# Side-chain changes in a minibinder against a thioredoxin family protein

The binder covers a surface of loops and adjoining helices on a thioredoxin family protein from Alloalcanivorax, where hydrophobic side chains lie beside exposed backbone and charged residues. All structures and binding outcomes here are computed, not measured.

Target sequence: RPAADGEHGPWVSLAGHGPLRDALAASADADRPVLVDFFAEWCVACKVMEDTTLADPEVLEAMAGFDLYRVDITEINDENQKIMAEYNIFGLPSFVFFDRDGREVPDARVLGEMDSERFLKHLDNKILPATGS

Starting 68-residue binder: QREIYGLEYDEIETIGQYDVYYDSKYNAYVIYDRETGIRFGIFYHGELIEKLTLEEVLERIAEFYKLQ

A model of the two together, with the target as the first chain:
């Protein structure tokens, strides 16, 4: 029971620049859209999102068609600096969406804490139309 | 001691509309914007592990909002 055994549910946890790049490439090769949640252990808003918005059954259902990656950038190190530079990560949480071709959905990032209602509207209005499922 | 959502912070400072919580272990800041109600974290930009000045914190907050 992966989700119930204390893992982060449907999220695949990644750390490091190479693993993230490889995961995104694999998802694109499989024609699957992607949501990446960049987070850190010191980030209160990230933890609140995990316990509220990202645990909401309606949100989970809306994300069911996506490969879900959570990327830990807690530590100050070269790998995380590469991630922040390549993906333009300036603050947390950062939710970045990619379409089935591996292209970032333009102007669609979710930045900072967001409740379920707003997150669902964002998915419905900006993400699901662009990613087709 | 300054604790939010089970997390401890070394310092807290109010700067205008922002409550700024600092975690020296990660050189990271948690920002609560009292006007918008938005919470978010900001951090180093590949620099040394030194505490940011007040001006640098405000610059990072401004950078974050440009992405909104």
């Amino acid at each position: 029971r992966p989700a119930a055994d204390g893992e982060h549910g449907p999220w695949v946890s990644l750390a490091g620049h190479g693993p993230l790049r490889d995961a995104l490439a694999a998802s694109a090769d499989a024609d699957r859209p992607v949501l990446v949640d960049f987070f850190a252990e010191w980030c209160v808003a990230c933890k609140v999102m995990e316990d509220t918005t990202l645990a909401d059954p309606e949100v989970l259902e809306a994300m069911a068609g996506f490969d879900l990656y959570r990327v830990d950038i807690t530590e100050i190190n070269d790998e995380n600096q590469k991630i922040m530079a390549e993906y333009n990560i300036f603050g947390l949480p950062s939710f970045v969406f990619f379409d089935r071709d591996g292209r970032e959905v333009p102007d669609a990032r979710v930045l900072g804490e967001m409740d379920s209602e707003r997150f669902l509207k964002h998915l419905d209005n900006k993400i699901l139309p662009a990613t087709g499922s | 001691q300054r604790e939010i959502y089970g997390l401890e912070y070394d310092e807290i400072e109010t700067i205008g509309q922002y409550d700024v919580y600092y975690d020296s272990k990660y050189n990271a800041y948690v920002i609560y914007d009292r006007e918008t109600g938005i919470r978010f974290g900001i951090f180093y930009h590949g620099e040394l592990i030194e505490k940011l000045t007040l001006e640098e914190v405000l610059e990072r907050i401004a950078e974050f909002y440009k992405l909104q």

Initially, one binder strand forms backbone hydrogen bonds from R39 to target E113 and from G41 to target L92, while other side chains gather around target W42 and V44. Each variant is compared with the parent sequence, the best design up to that point. Residues belong to the binder unless marked as the target's.

## R2V and F43N

Introducing R2V and F43N is predicted to raise binding, and both are carried forward. On the pairing strand, F43 touches target W42, I73, M84 and I89 through L92, whereas the smaller, polar N43 touches only target W42. Position 2 makes no lasting contact either way, so the contacts do not explain the gain.

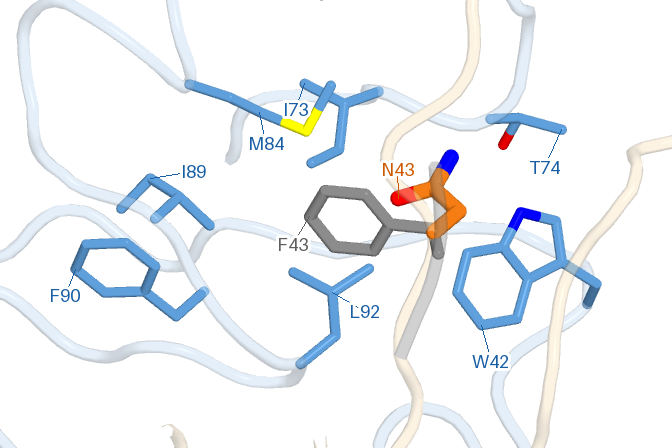
F43N, with the old side chain gray, the new one orange, and target residues including W42, M84 and F90 blue. These views use one predicted model apiece and draw its polar contacts as dashes; the text counts only contacts that most of the models share.

## G46N and R60K

For predicted binding, G46N with R60K is beneficial, and both join the parent sequence. Loop residue G46 only grazes the target, but N46 rests on target M84 and hydrogen-bonds to the backbone of target I89. In the helix, K60 reaches target F90, where R60 had no stable contact. Either new anchor could help, although the pose also shifts.

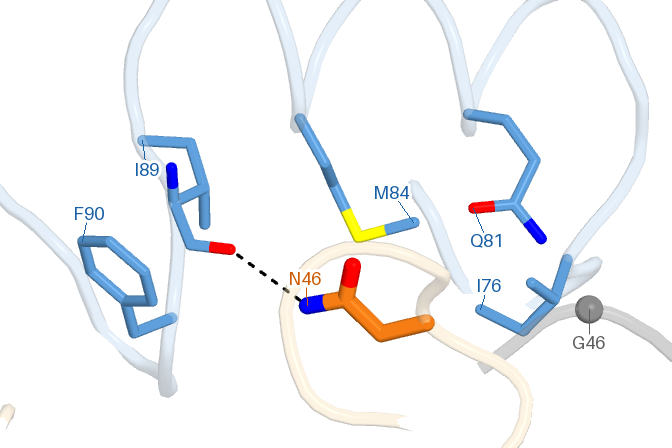
G46N near target Q81, M84 and I89, with the old binder laid onto the new pose.

## Y26V and Q68R

The binding prediction for Y26V with Q68R is a large loss. Loop position 26 still touches target W42, and position 68 remains marginal. Elsewhere, I4 leaves target V44, and Y5 and L7 leave target K47, suggesting a looser hold on that helix.

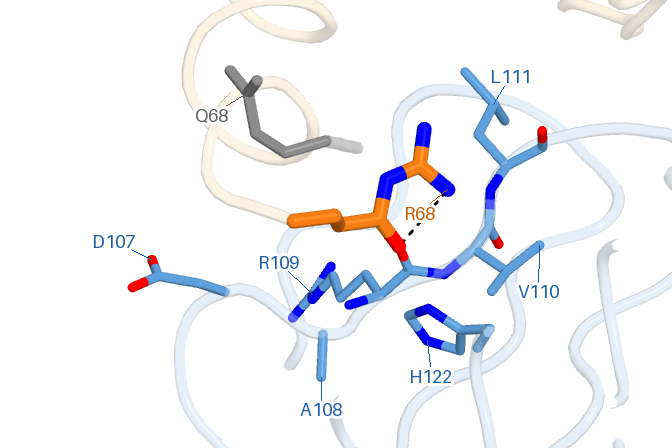
Q68R near target D107, R109 and L111, with the old binder superimposed on the new pose.

## I38S and L48I

With I38S and L48I, modelled binding goes down. Strand position 38 trades packing against target G112 for hydrogen bonds to the backbone of target L111 and E113. In the loop, L48 lies against target A85, N88 and F90, while I48 scarcely reaches the surface. The new bonds apparently do not repay the lost packing.

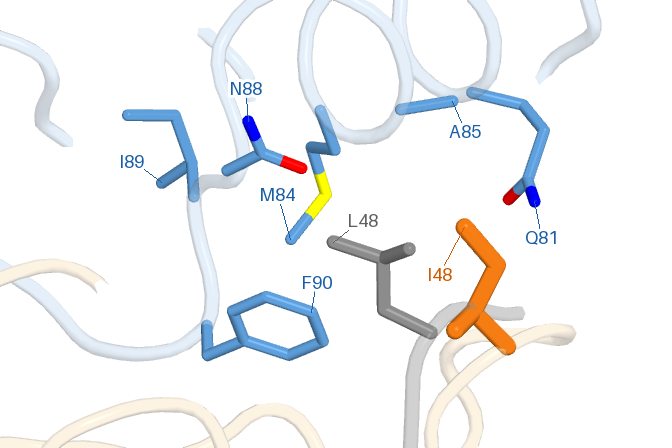
L48I beside target A85, N88 and F90.

## Y5S and L48F

The variant carrying Y5S and L48F is expected to bind far less tightly than the parent sequence. Loop residue Y5 spans target V44, K47, V48 and D51 and hydrogen-bonds to the last; the short serine keeps none of this. F48 retains only target F90, so both changes may contribute.

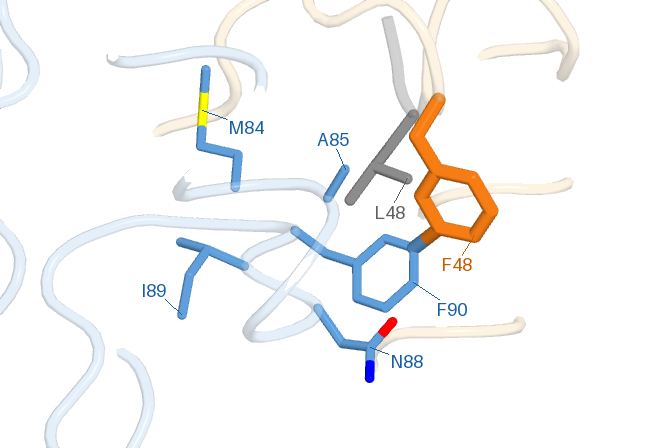
L48F beside target A85, N88 and F90.

## L7Y

If L7Y is made, the binder is predicted to bind better, and the change is kept. Both side chains at this strand position contact target K47, and K66 gains a contact with target D107. The ring may offer the target helix a broader surface, though the local contacts show no clear cause.

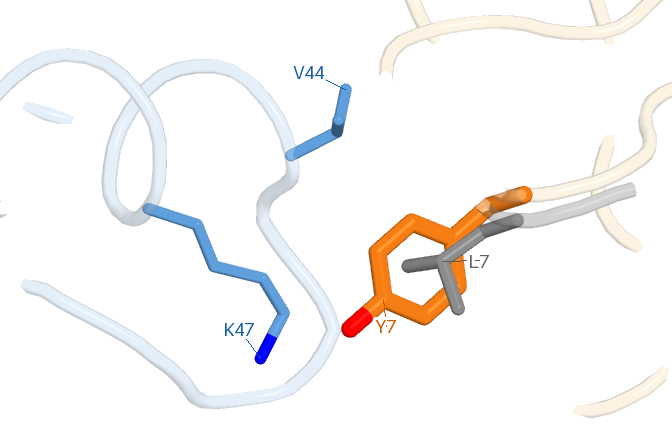
L7Y with target V44 and K47.

## R39N and I61F

Introducing R39N and I61F is predicted to lower binding sharply. N39 preserves the backbone pairing and adds hydrogen bonds, but a neutral amide cannot form arginine's salt bridge to target E113. Helix position 61 also loses target F90 while keeping target L111. Either loss could matter.

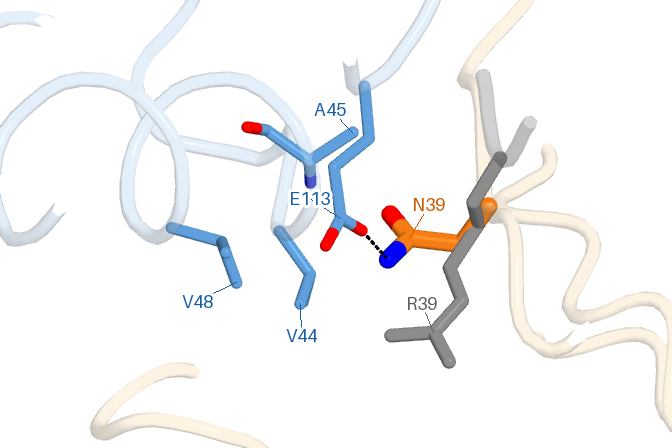
R39N with target A45, V48 and E113.

## F40E and E47D

In terms of computed binding, F40E with E47D is detrimental. Strand residue F40 sits against target L111, which E40 hardly touches; a carboxylate probably suits this nonpolar spot poorly. In the loop, D47 still contacts target Q81 but lacks the backbone hydrogen bond that E47 makes to it.

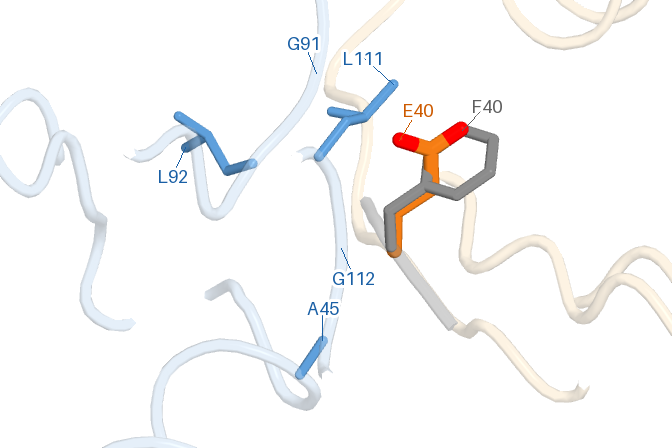
F40E among target A45, L92, L111 and G112.

## I4V and R39N

The prediction for I4V with R39N is a large loss of binding. Shortening strand residue 4 nearly removes its contact with target V44, and N39 again replaces the salt bridge to target E113 with a hydrogen bond. Two large losses sharing R39N suggest that the charge matters, although neither isolates it.

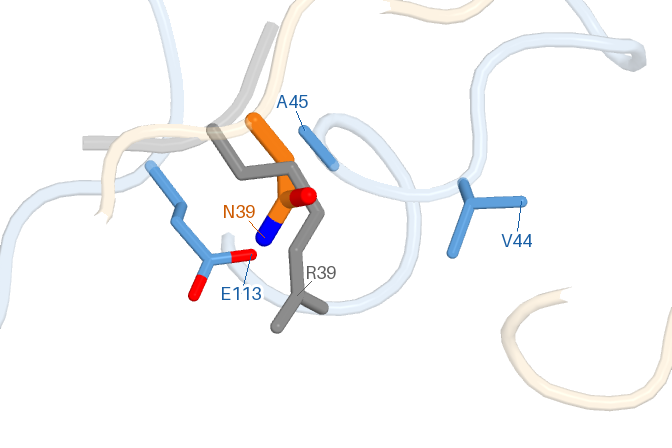
R39N with target V44, A45 and E113.

## Y26W and F40A

With Y26W and F40A, predicted binding drops steeply. W26 still meets target W42 and A40 still meets target L111, so the contacts offer little explanation. Alanine may bury too little surface, or tryptophan may fit the loop poorly.

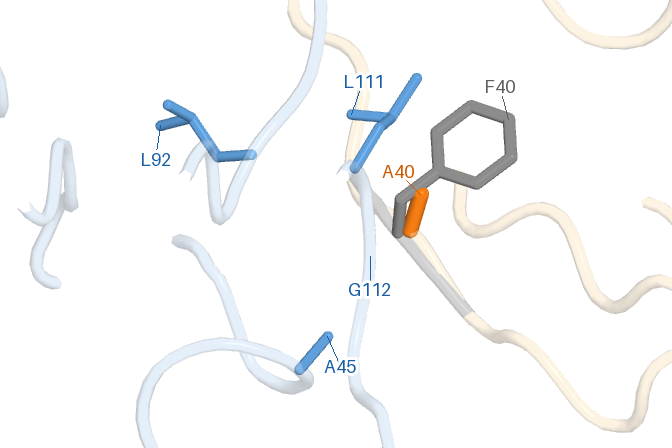
F40A among target A45, L92, L111 and G112.

## T36S and L48Y

The T36S and L48Y variant is expected to bind much less tightly than the parent sequence. Loop residue S36 retains the backbone hydrogen bond to target R118, but Y48 loses target M84 and N88. Farther away, Y5 loses its hydrogen bond to target D51. A ring at position 48 may disturb how the binder sits.

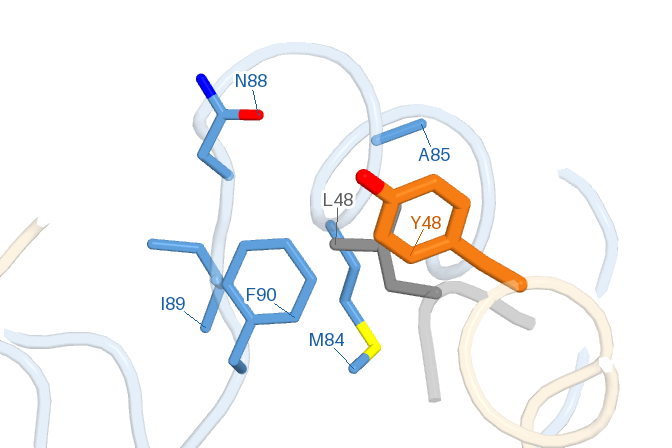
L48Y beside target M84, A85, N88 and F90.

## Y5Q and K60I

If Y5Q and K60I are made, the binder is predicted to bind far worse. I60 maintains contact with target F90, whereas Q5 gives up all of tyrosine's contacts with the target helix. Position 5 is the likelier cause, since a flexible amide lacks the ring's broad packing face.

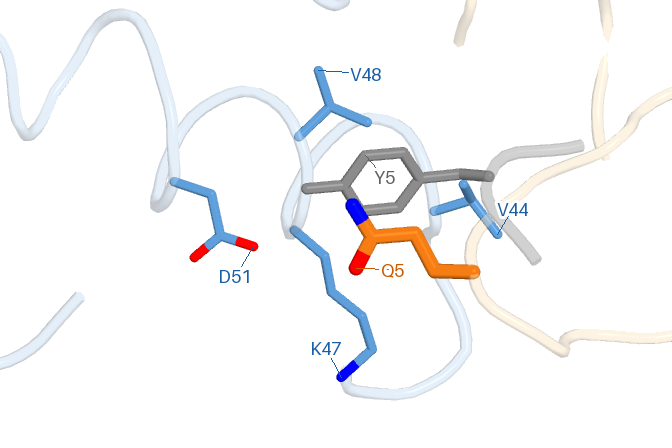
Y5Q with target V44, K47, V48 and D51.

## E47S

Introducing E47S is predicted to lower binding greatly. Serine still touches target Q81, but the backbone hydrogen bond to it disappears, as does packing by I4, Y5 and I38 against target V44, D51 and R118, respectively. Glutamate may act indirectly, by holding the loop in a suitable shape.

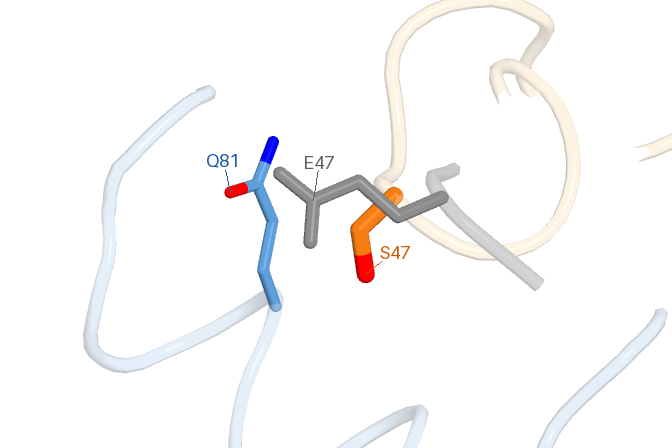
E47S next to target Q81.

## F40H and N43K

For modelled binding, F40H with N43K is strongly detrimental. H40 contacts target L111 and G112, and K43 keeps target W42, yet the pose shifts and Y5 loses its hydrogen bond to target D51. Added polarity or charge on the pairing strand may unsettle the wider interface.

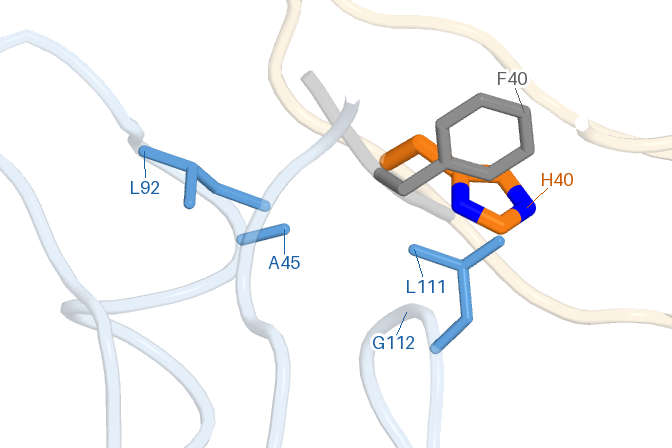
F40H among target L92, L111 and G112.

## F40V and Y44L

The binding prediction for F40V with Y44L is a gain, and both are carried forward. V40 keeps target L111 and adds target G91, while loop position 44 has no persistent contact before or after. I42 now reaches target F90, and F64 and Y65 engage target L111. Valine is compact, nonpolar and suited to strands, so it may let these residues settle closer, though its effect is not separated from that of Y44L.

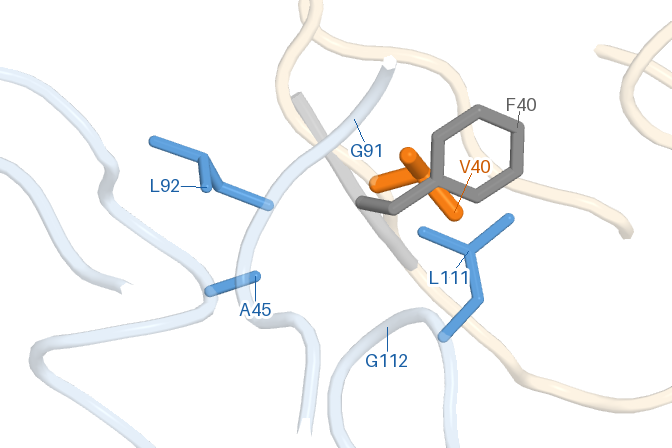
F40V among target G91, L92 and L111.

## Y7Q

With Y7Q, predicted binding stays about level, and the parent sequence keeps Y7. The tyrosine by now rests on target V44, while glutamine only brushes target W42, V44 and K47. That packing appears dispensable in this background.

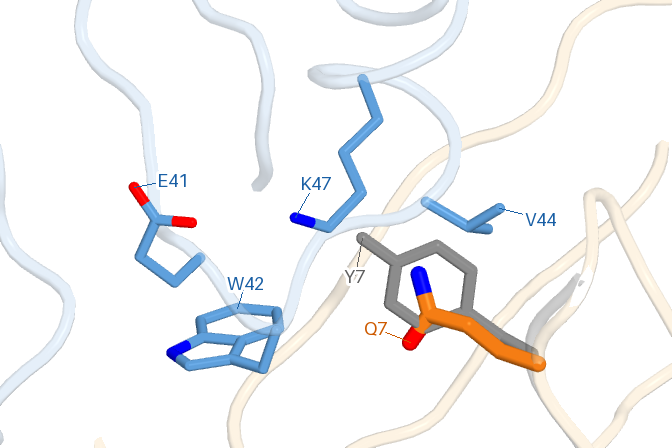
Y7Q near target W42, V44 and K47.

## Y9M

Taken alone, Y9M is expected to leave binding about as tight as before, and it is not adopted. This strand position loses most of its contact with target V44. Meanwhile, Y7 gains target W42 and a hydrogen bond to the backbone of target E41, which may compensate.

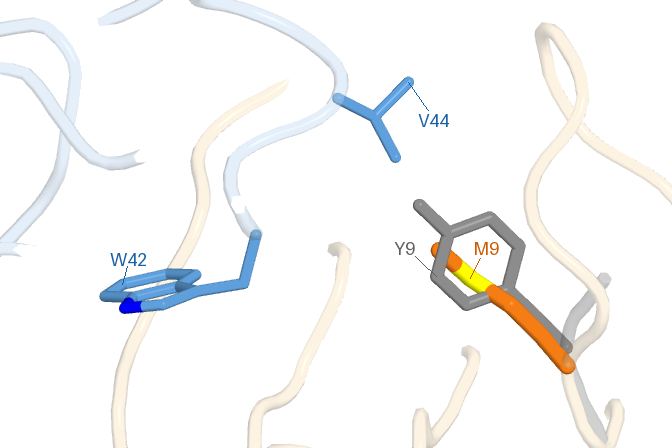
Y9M near target W42 and V44.

## Y5I and G41W

If Y5I and G41W are made, the binder is predicted to bind much worse. I5 makes only glancing contacts and no hydrogen bond to target D51. W41 keeps its backbone pairing and adds target W42 through A45, but Y9 and V30 lose target V44, and A28 loses target W42. The bulky indole may wedge the sheet away.

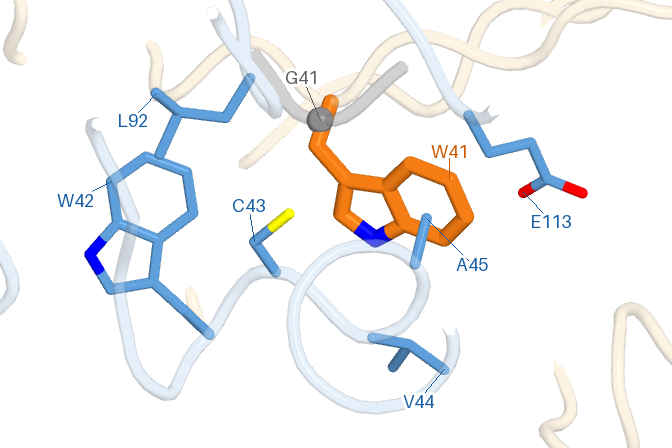
G41W with target W42, C43, V44, A45 and L92.

## E47D and K60R

Introducing E47D and K60R is predicted to lower binding substantially. D47 keeps the backbone hydrogen bond to target Q81 but no longer packs there, and N43 loses target I76. R60 still touches target F90. These modest differences do not account for so large a loss.

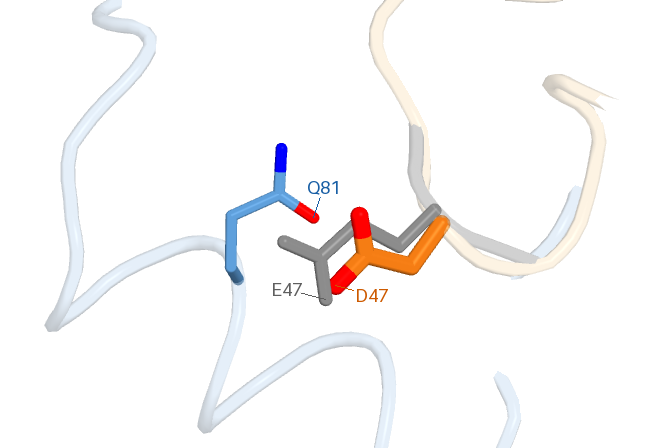
E47D next to target Q81.

## What the predictions favor

The best design carries R2V, L7Y, F40V, F43N, Y44L, G46N and R60K. It is predicted to bind far better than the starting binder, and its interface is modelled with confidence.

Final sequence: QVEIYGYEYDEIETIGQYDVYYDSKYNAYVIYDRETGIRVGINLHNELIEKLTLEEVLEKIAEFYKLQ

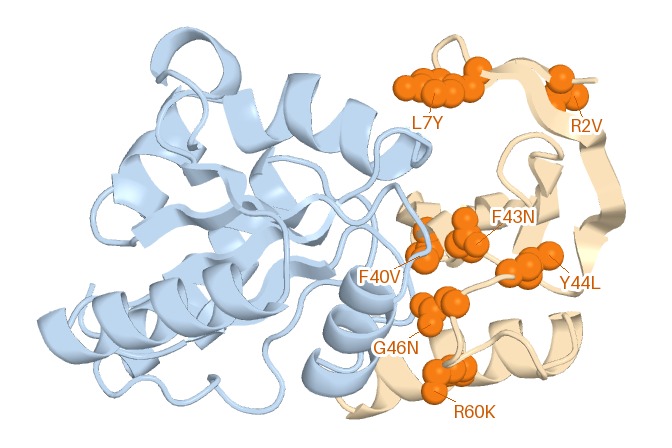
The final complex, with the target pale blue, the binder pale orange and side chains that differ from the start as orange spheres.

The predictions favor a strand that pairs with the backbone of target L92 and E113, with arginine at 39 for the salt bridge, a compact hydrophobic valine at 40 and glycine at 41. On one side, they favor tyrosine at 5 to cover the target helix and bond to target D51. On the other, they favor N46, E47 and L48 along target Q81 through F90, with K60 against target F90. Positions 7 and 9 appear more tolerant, accepting glutamine and methionine, respectively, in the final background.

The predictions disfavor replacing Y5, neutralizing R39, shortening E47, placing a polar or very small residue at 40, adding bulk at 41, and putting isoleucine or a ring at 48. Apart from E47S, these cautions are inferred from paired changes. Across the interface, a new local contact seems of little value when established contacts are lost elsewhere.